# Editing a nanobody against archaeal dCTP deaminase

Target, dCTP deaminase from Archaea: MLSDAEIRSLVTKGKLIVSNYREEQLTPNGYDLTAGMIRVPGENGSDGNIPARSFFLVSTLERLDMPSGIAGQIWLKSSFCRKGIIGSFGLVDSGFRGELTLALYNAADTAITIFTGRSIAQITFIRMSSEPAQTYEQRSGNYQNQTGVTTEPARR

Starting nanobody (each chain is numbered sequentially): QVQLQESGGGSVQAGGSLKLSCAASGRTISDMYLGWFRQAPGQDREFVATITRKGRTTYADSVKGRFTISRDNAKNTGYLQMNSLKPEDTAVYYCAAEVVDPNYDYYSDVYWGQGTQVTVSS

Here is the predicted structure of the unmutated complex.
Amino acid sequence: MLSDAEIRSLVTKGKLIVSNYREEQLTPNGYDLTAGMIRVPGENGSDGNIPARSFFLVSTLERLDMPSGIAGQIWLKSSFCRKGIIGSFGLVDSGFRGELTLALYNAADTAITIFTGRSIAQITFIRMSSEPAQTYEQRSGNYQNQTGVTTEPARR
Amino acid sequence: QVQLQESGGGSVQAGGSLKLSCAASGRTISDMYLGWFRQAPGQDREFVATITRKGRTTYADSVKGRFTISRDNAKNTGYLQMNSLKPEDTAVYYCAAEVVDPNYDYYSDVYWGQGTQVTVSS
């Protein structure tokens, strides 16, 4: 797991977090990601009001550029967990580039407002035991270079 | 516990400016994230701007470059400077706040003000 010093070193070299990086969002072992665009499927608004018992998507403001041999894990901040928000997060693959889309569910029986600009999740970065044999783009690439809330993969 | 009171709304011609204020009571805003939201009649409430405890700002695309959110912890007040106003900015504007303790990853439910009307005539 990369420390704050290792994360900063890579960011300074133009890797890991390449857009909207803020030093104060480093944690000892990760980085706090910022809620950007929020979408409740079927609604056009972006007010951050999430109805009770509703699925929603959040993009991050940060753009990632994952070096080969580094993967990421995403952890919902406990303050959201305590409000009844449940996250379903995939791994951030080695070689991924783009903004993240986080899938979440408001399990509470009341609506919850989420401020754009709030820290929503922490990412941790993990060195792989070896370099991948094929890049993310060679294997999948479905969400490469995504921006904002992405609900469908790019066509191959 | 926290009460928010907006002021500074009114009527203005397109191209004009207004400055909204959000006075907080019951607690210091130094512990709060502040936000502005707006709602036109028959529309969903929409995000306008937020500012963190340390002053990081985020804006809706529709207002970037025209609106500026700020805070004055000494006066316990948040602000929204609105420049180059357009008729589509006509709405009730709501101040919102969360009490935050980042050392414990804590934040409160959102507190809402009562709203202030902004009307922009063409």
């Amino acid at each position: 797991m990369l420390s704050d010093a290792e994360i900063r070193s890579l960011v300074t070299k133009g890797k890991l977090i390449v857009s909207n990086y803020r030093e104060e969002q480093l944690t000892p072992n990760g980085y706090d990601l910022t809620a950007g665009m929020i979408r409740v499927p079927g609604e056009n608004g972006s007010d951050g009001n999430i109805p009770a018992r509703s699925f929603f998507l959040v993009s991050t403001l940060e753009r990632l550029d994952m070096p080969s041999g580094i993967a990421g894990q995403i952890w919902l901040k406990s303050s959201f967990c305590r409000k009844g928000i449940i996250g379903s997060f995939g791994l951030v693959d080695s070689g991924f580039r783009g903004e993240l889309t986080l899938a979440l569910y408001n399990a509470a029986d009341t609506a919850i407002t989420i401020f754009t600009g709030r820290s929503i999740a922490q990412i941790t970065f993990i060195r792989m035991s070896s370099e991948p044999a094929q890049t993310y783009e060679q294997r999948s690439g479905n969400y490469q270079n995504q921006t904002g809330v992405t609900t469908e993969p790019a066509r191959r | 516990q926290v009460q928010l009171q907006e002021s500074g709304g009114g009527s203005v011609q397109a191209g004009g400016s207004l400055k909204l204020s959000c006075a907080a009571s019951g607690r210091t805003i130094s512990d709060m994230y502040l936000g502005w939201f707006r709602q036109a009649p028959g529309q969903d409430r929409e995000f306008v701007a937020t500012i963190t405890r340390k002053g990081r700002t985020t804006y809706a695309d529709s207002v970037k470059g025209r609106f500026t959110i700020s805070r004055d912890n000494a006066k316990n007040t948040g602000y929204l400077q609105m420049n180059s106003l357009k008729p589509e900015d006509t709405a009730v504007y709501y101040c919102a706040a969360e009490v935050v303790d980042p050392n414990y990853d804590y934040y409160s439910d959102v507190y809402w003000g009562q709203g202030t009307q902004v009307t922009v005539s063409s």

All structures and binding effects here come from calculation, not experiment.

## Y33D

In the binder's CDR1, Y33 rests against target F115 and R118. What does aspartate do there?

Prediction: Binding is expected to stay about the same, so the starting design remains the parent, the best so far. D33 forms a salt bridge with target R118 but gives up the ring's packing, and these effects may cancel.

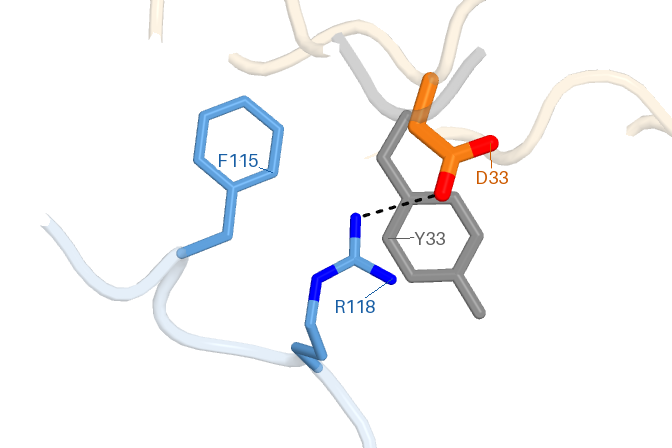
Y33D beside target F115 and R118, with the old side chain gray, the new one orange and target residues blue. These views use one predicted model apiece and draw its polar contacts as dashes; some don't hold up in repeat predictions, and the text doesn't count them.

## Y107S

Y107 in CDR3 lies against target S79 and R118. How does the much smaller serine fare?

Prediction: The edit is predicted to strengthen binding, and this candidate becomes the parent. S107 hydrogen-bonds to target K83 and R118, suggesting that a small hydroxyl group suits this basic patch better than a bulky ring.

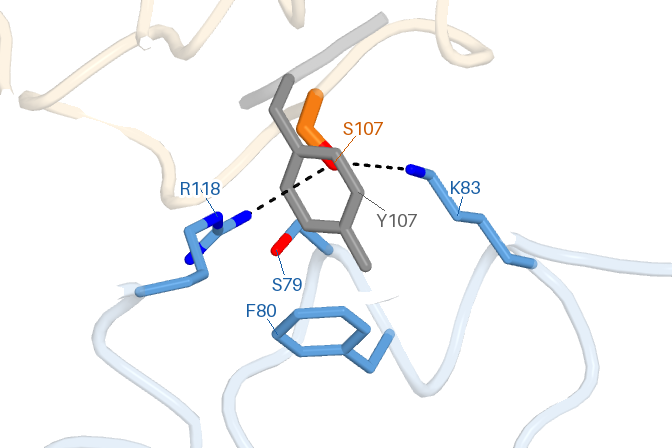
Y107S with target S79, F80, K83 and R118.

## G35D/T52H

G35 in CDR1 only grazes target F115, as T52 in CDR2 does target G117. What follows when both grow?

Prediction: The pair is strongly disfavored by the calculation and is dropped. No reliable binding arrangement emerges, so contacts cannot explain the result. Crowding is plausible, but neither edit can be singled out.

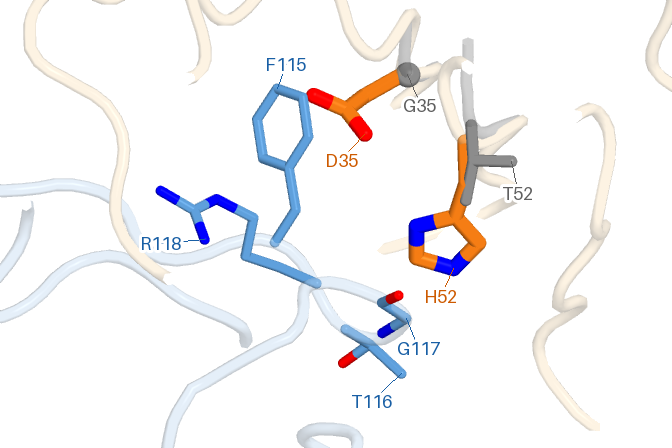
G35D/T52H laid onto the parent's pose, near target F115, T116, G117 and R118.

## D105P

D105 in CDR3 touches and hydrogen-bonds to target S78. What is the effect of proline?

Prediction: Proline is expected to hurt, and the parent stays. The candidate cannot be placed confidently on the target. Proline lacks aspartate's hydrogen-bonding groups and restricts the backbone, either of which could unsettle the loop.

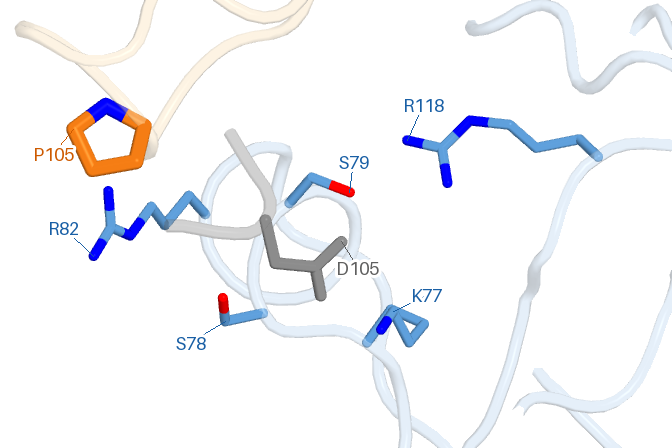
D105P laid onto the parent's pose, near target K77, S78, S79, R82 and R118.

## Y104D

Y104 in CDR3 makes only glancing contact with target S78 and R82. How does aspartate compare?

Prediction: The edit is computed to be highly favorable and is carried forward. D104 forms a salt bridge with target R118, sits against target K77, and hydrogen-bonds to target S79 through both side chain and backbone. Binder R56 also gains a hydrogen bond to the target's G117 backbone. A short acid probably anchors the loop among these positive charges.

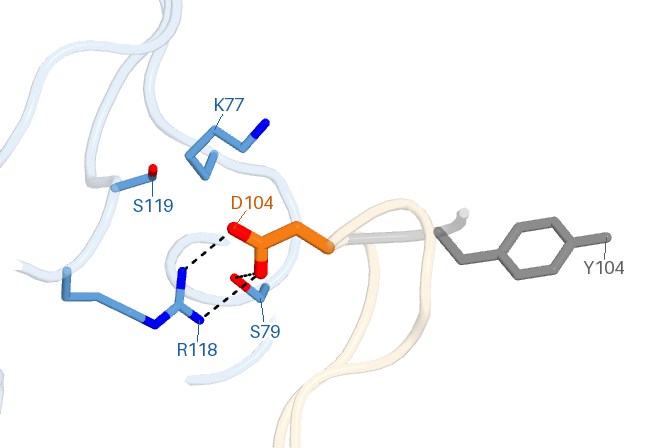
Y104D with target K77, S79, R118 and S119, the old binder laid onto the new pose.

## Y33M/R56F

Binder Y33 contacts target F115 and R118. R56 in CDR2 lies against the target's like-charged R22, forms a salt bridge with its E24, and hydrogen-bonds to its Q25 and G117 backbone. What happens when both become nonpolar?

Prediction: Together they are predicted to strengthen binding, giving a new parent. M33 fits against target F115, G117 and R118, while F56 meets target R22 and L61. Added packing and relief of charge repulsion may outweigh the lost polar bonds, though the credit cannot be divided between the edits.

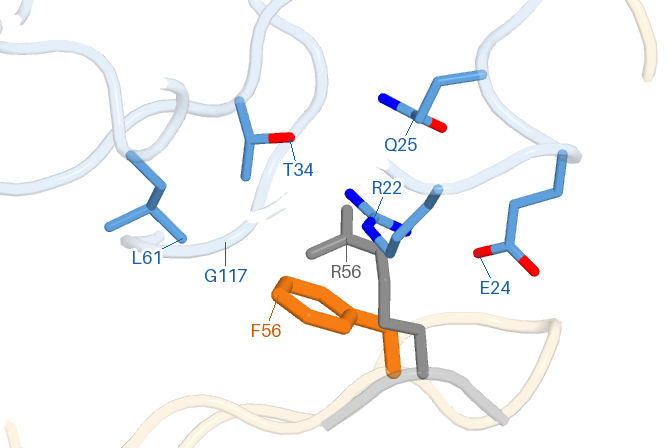
R56F with target R22, E24, Q25, T34, L61 and G117.

## N103D/D109E

In CDR3, N103 brushes target K77 and D109 brushes target K83. What do a new acid and a longer one do?

Prediction: The calculation is essentially indifferent, and the parent is retained. Both residues still scarcely reach the lysines, suggesting that an opposite charge nearby adds little unless it pairs up.

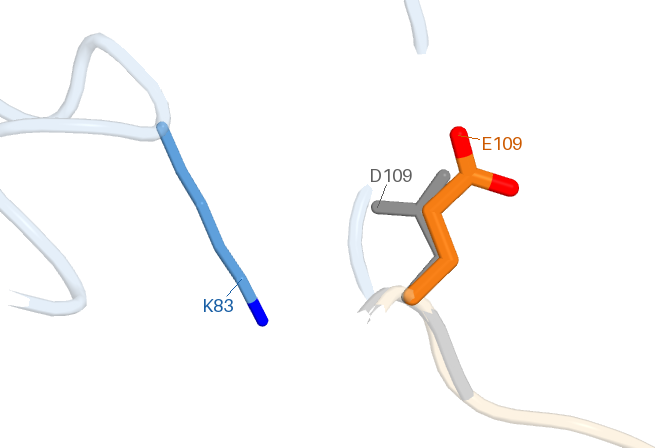
D109E beside target K83.

## Y106D/S108R

Binder Y106 hardly contacts target S79, while the backbone of binder S108 hydrogen-bonds to target K83. How does charging both CDR3 positions turn out?

Prediction: This candidate is computed to be unfavorable and is set aside. D106 gains a salt bridge with target R82, but R108 loses the backbone bond. Binder D104 also loses its packing with target K77 and its backbone pairing with target S79. The new bridge may not repay the disturbance to the loop.

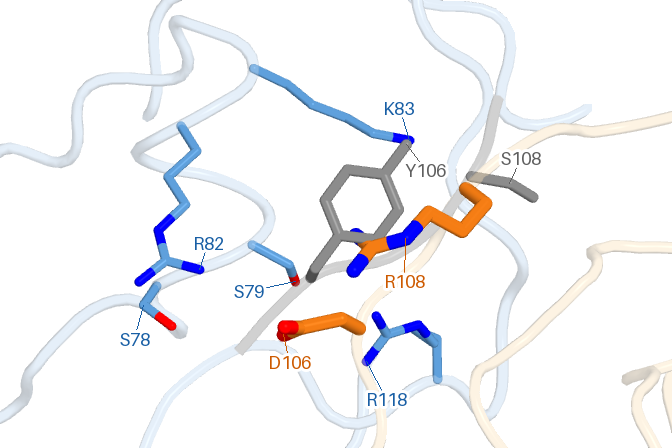
Y106D/S108R with target S78, S79, R82, K83 and R118.

## A97I/V100W

In CDR3, A97 skims target F115 and V100 leans on target R118. What comes of larger hydrophobic residues?

Prediction: The pair is expected to hurt and is not kept. I97 remains marginal, and W100 finds no stable contact. Binder A96 parts from target F115, and binder E98 loses its salt bridge with target K83 and its packing with target R118. Despite a new backbone bond between binder R45 and target D47, the bulk seems to displace useful neighbors.

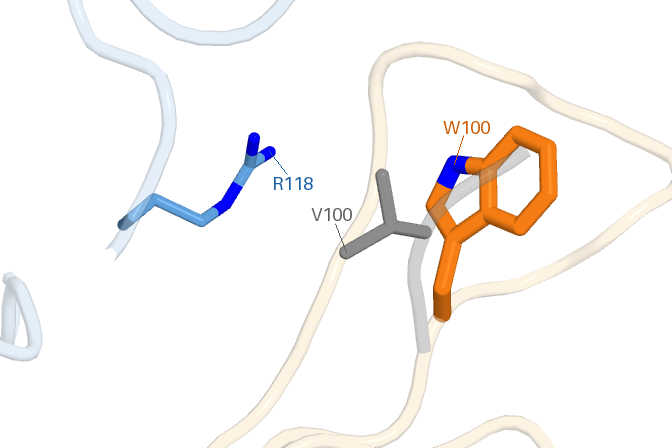
V100W beside target R118.

## T50N

T50 in CDR2 sits against target F115 and hydrogen-bonds to the target's T116 backbone. How does asparagine, also polar, compare?

Prediction: It is predicted to weaken binding greatly, so threonine stays. N50 only grazes target F115 through R118, without the hydrogen bond. Among other shifts, binder M33 loses target G117 and binder F56 loses target L61. Threonine's compact pairing of methyl and hydroxyl probably matters more than polarity alone.

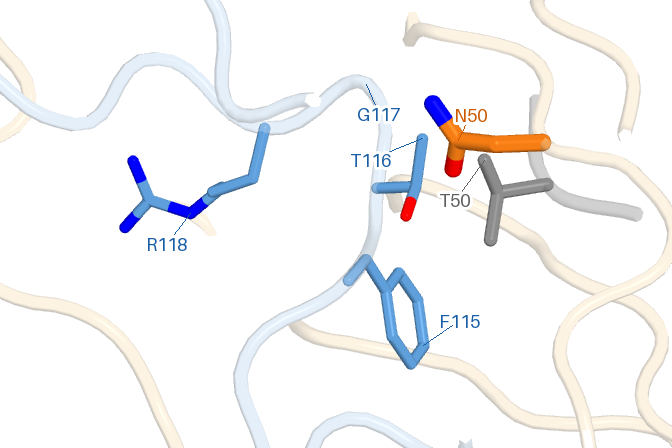
T50N with target F115, T116, G117 and R118.

## S108L

Binder S108 holds target K83 through a backbone hydrogen bond. What does a leucine side chain change?

Prediction: Leucine is disfavored by the calculation, and the parent stands. L108 packs against target F80 and K83 but loses the backbone bond, which binder S107 takes up. Binder E98 and V100 lose packing with target R118, and E98's salt bridge with target K83 breaks. The loop apparently rearranges at a net cost.

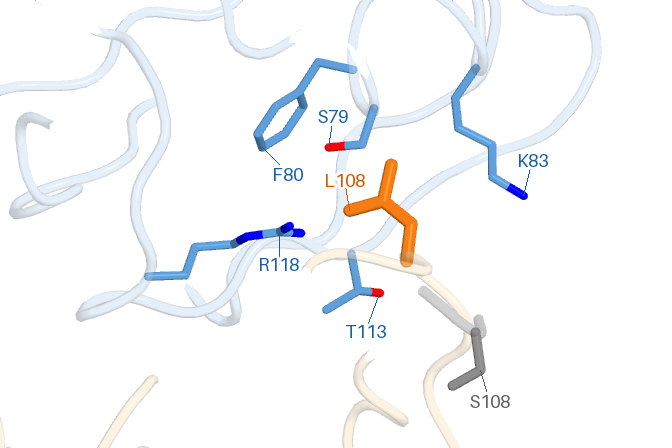
S108L with target S79, F80, K83, T113 and R118, the old binder laid onto the new pose.

## V100F/S108T

Binder V100 touches target R118, and binder S108 has its backbone bond to target K83. How do phenylalanine and threonine fare?

Prediction: These edits are predicted to weaken binding and are discarded. F100 still meets target R118, but T108 barely reaches target K83, and binder D104 loses contacts with target K77 and S79. Even modest growth at 108 may shift the loop, although F100 could also be responsible.

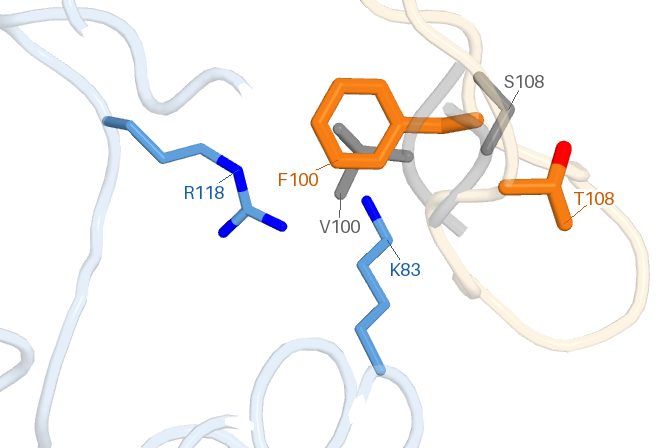
V100F/S108T with target K83 and R118.

## T58A

T58 in CDR2 rests on target T116 and hydrogen-bonds to its backbone. What does trimming it to alanine do?

Prediction: The edit is computed to be roughly neutral, leaving the parent in place. A58 keeps the packing without the hydrogen bond, which therefore seems to contribute little.

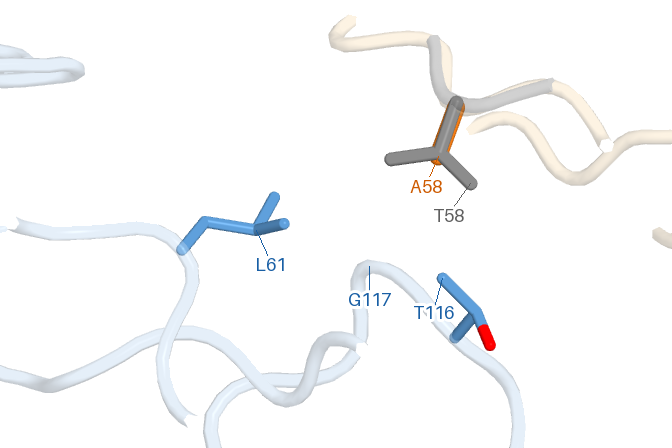
T58A with target L61, T116 and G117.

## T50L

Binder T50 contacts target F115 and bonds to the target's T116 backbone. What about a purely hydrophobic leucine?

Prediction: Leucine is expected to hurt badly and is rejected. No dependable complex is modelled, so there are no new contacts to read. As with asparagine, a larger side chain lacking the hydroxyl may fit poorly.

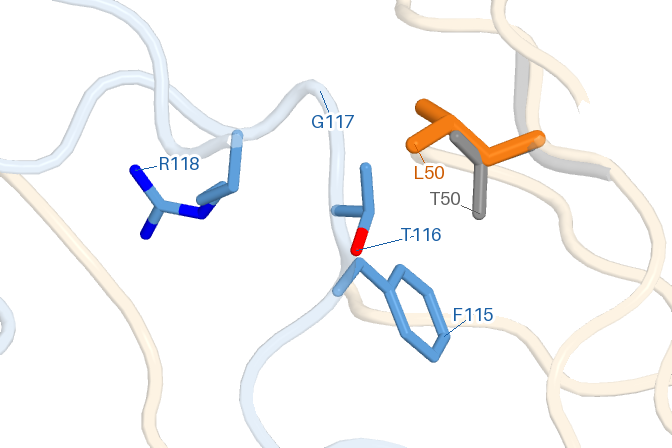
T50L laid onto the parent's pose, near target F115, T116, G117 and R118.

## F56L

Binder F56 lies against target R22 and L61. What happens when leucine replaces the ring?

Prediction: Little change in binding is predicted, and F56 is kept. L56 contacts target R22, E24 and Q25, while binder K54 and T57 gain hydrogen bonds to target E24 and R22, respectively. An aromatic ring appears optional here.

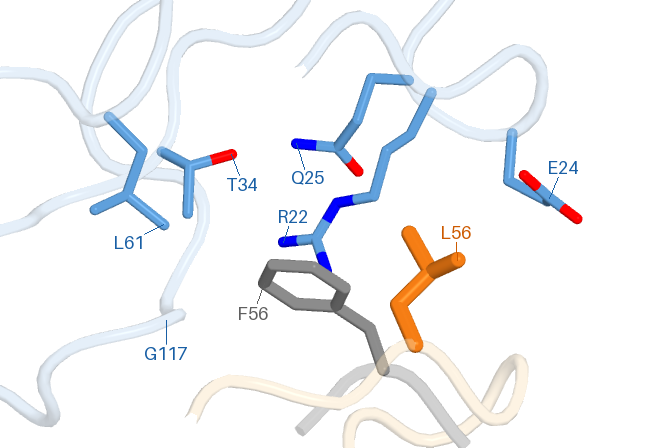
F56L with target R22, E24, Q25, T34, L61 and G117.

## N103S/S108Y

Binder N103 lightly touches target K77, and the binder's S108 backbone bonds to target K83. What results from shrinking the first and enlarging the second?

Prediction: The combination is computed to be unfavorable and is not adopted. S103 has no lasting contact, and Y108 trades the backbone bond for packing with target F80 and K83. Binder E98 and D104 lose contacts too. The resemblance to S108L points toward position 108, without isolating it.

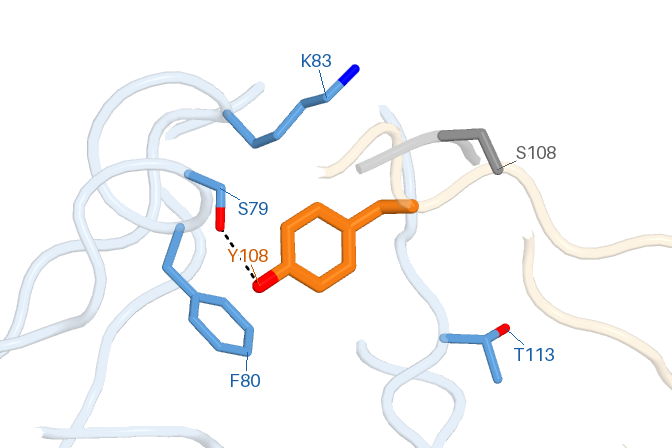
S108Y with target S79, F80, K83 and T113.

## Y33M/R56F/Y104D/Y107S

The best design carries these four edits and is predicted to bind far more strongly than the start, in a confidently modelled complex.

Final sequence: QVQLQESGGGSVQAGGSLKLSCAASGRTISDMMLGWFRQAPGQDREFVATITRKGFTTYADSVKGRFTISRDNAKNTGYLQMNSLKPEDTAVYYCAAEVVDPNDDYSSDVYWGQGTQVTVSS

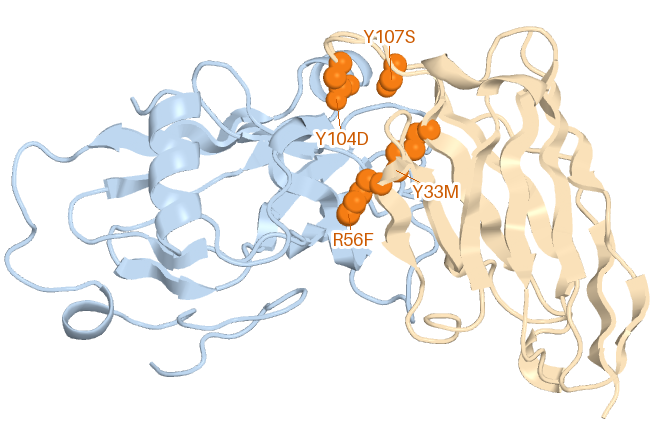
The final complex, with the target pale blue, the binder pale orange and side chains that differ from the start as orange spheres.

## What this target wants

The predictions favor acidic and small polar CDR3 residues facing the target's basic K77, K83 and R118. Binder D104 and E98 supply salt bridges, S107 supplies hydrogen bonds, and a small S108 bonds through its backbone.

They also favor close packing around target T113, F115 and T116, provided by binder M33, F37, F47, A96, V110 and W112, with threonine strongly preferred at 50. Beside target R22, phenylalanine and leucine serve about equally at binder position 56, and position 58 tolerates alanine.

The calculations argue against replacing binder T50 with larger residues, putting proline at 105 or enlarging S108. G35D/T52H and the pairs with an aromatic residue at 100 are also disfavored. A new contact is not expected to help when it costs the existing CDR3 network.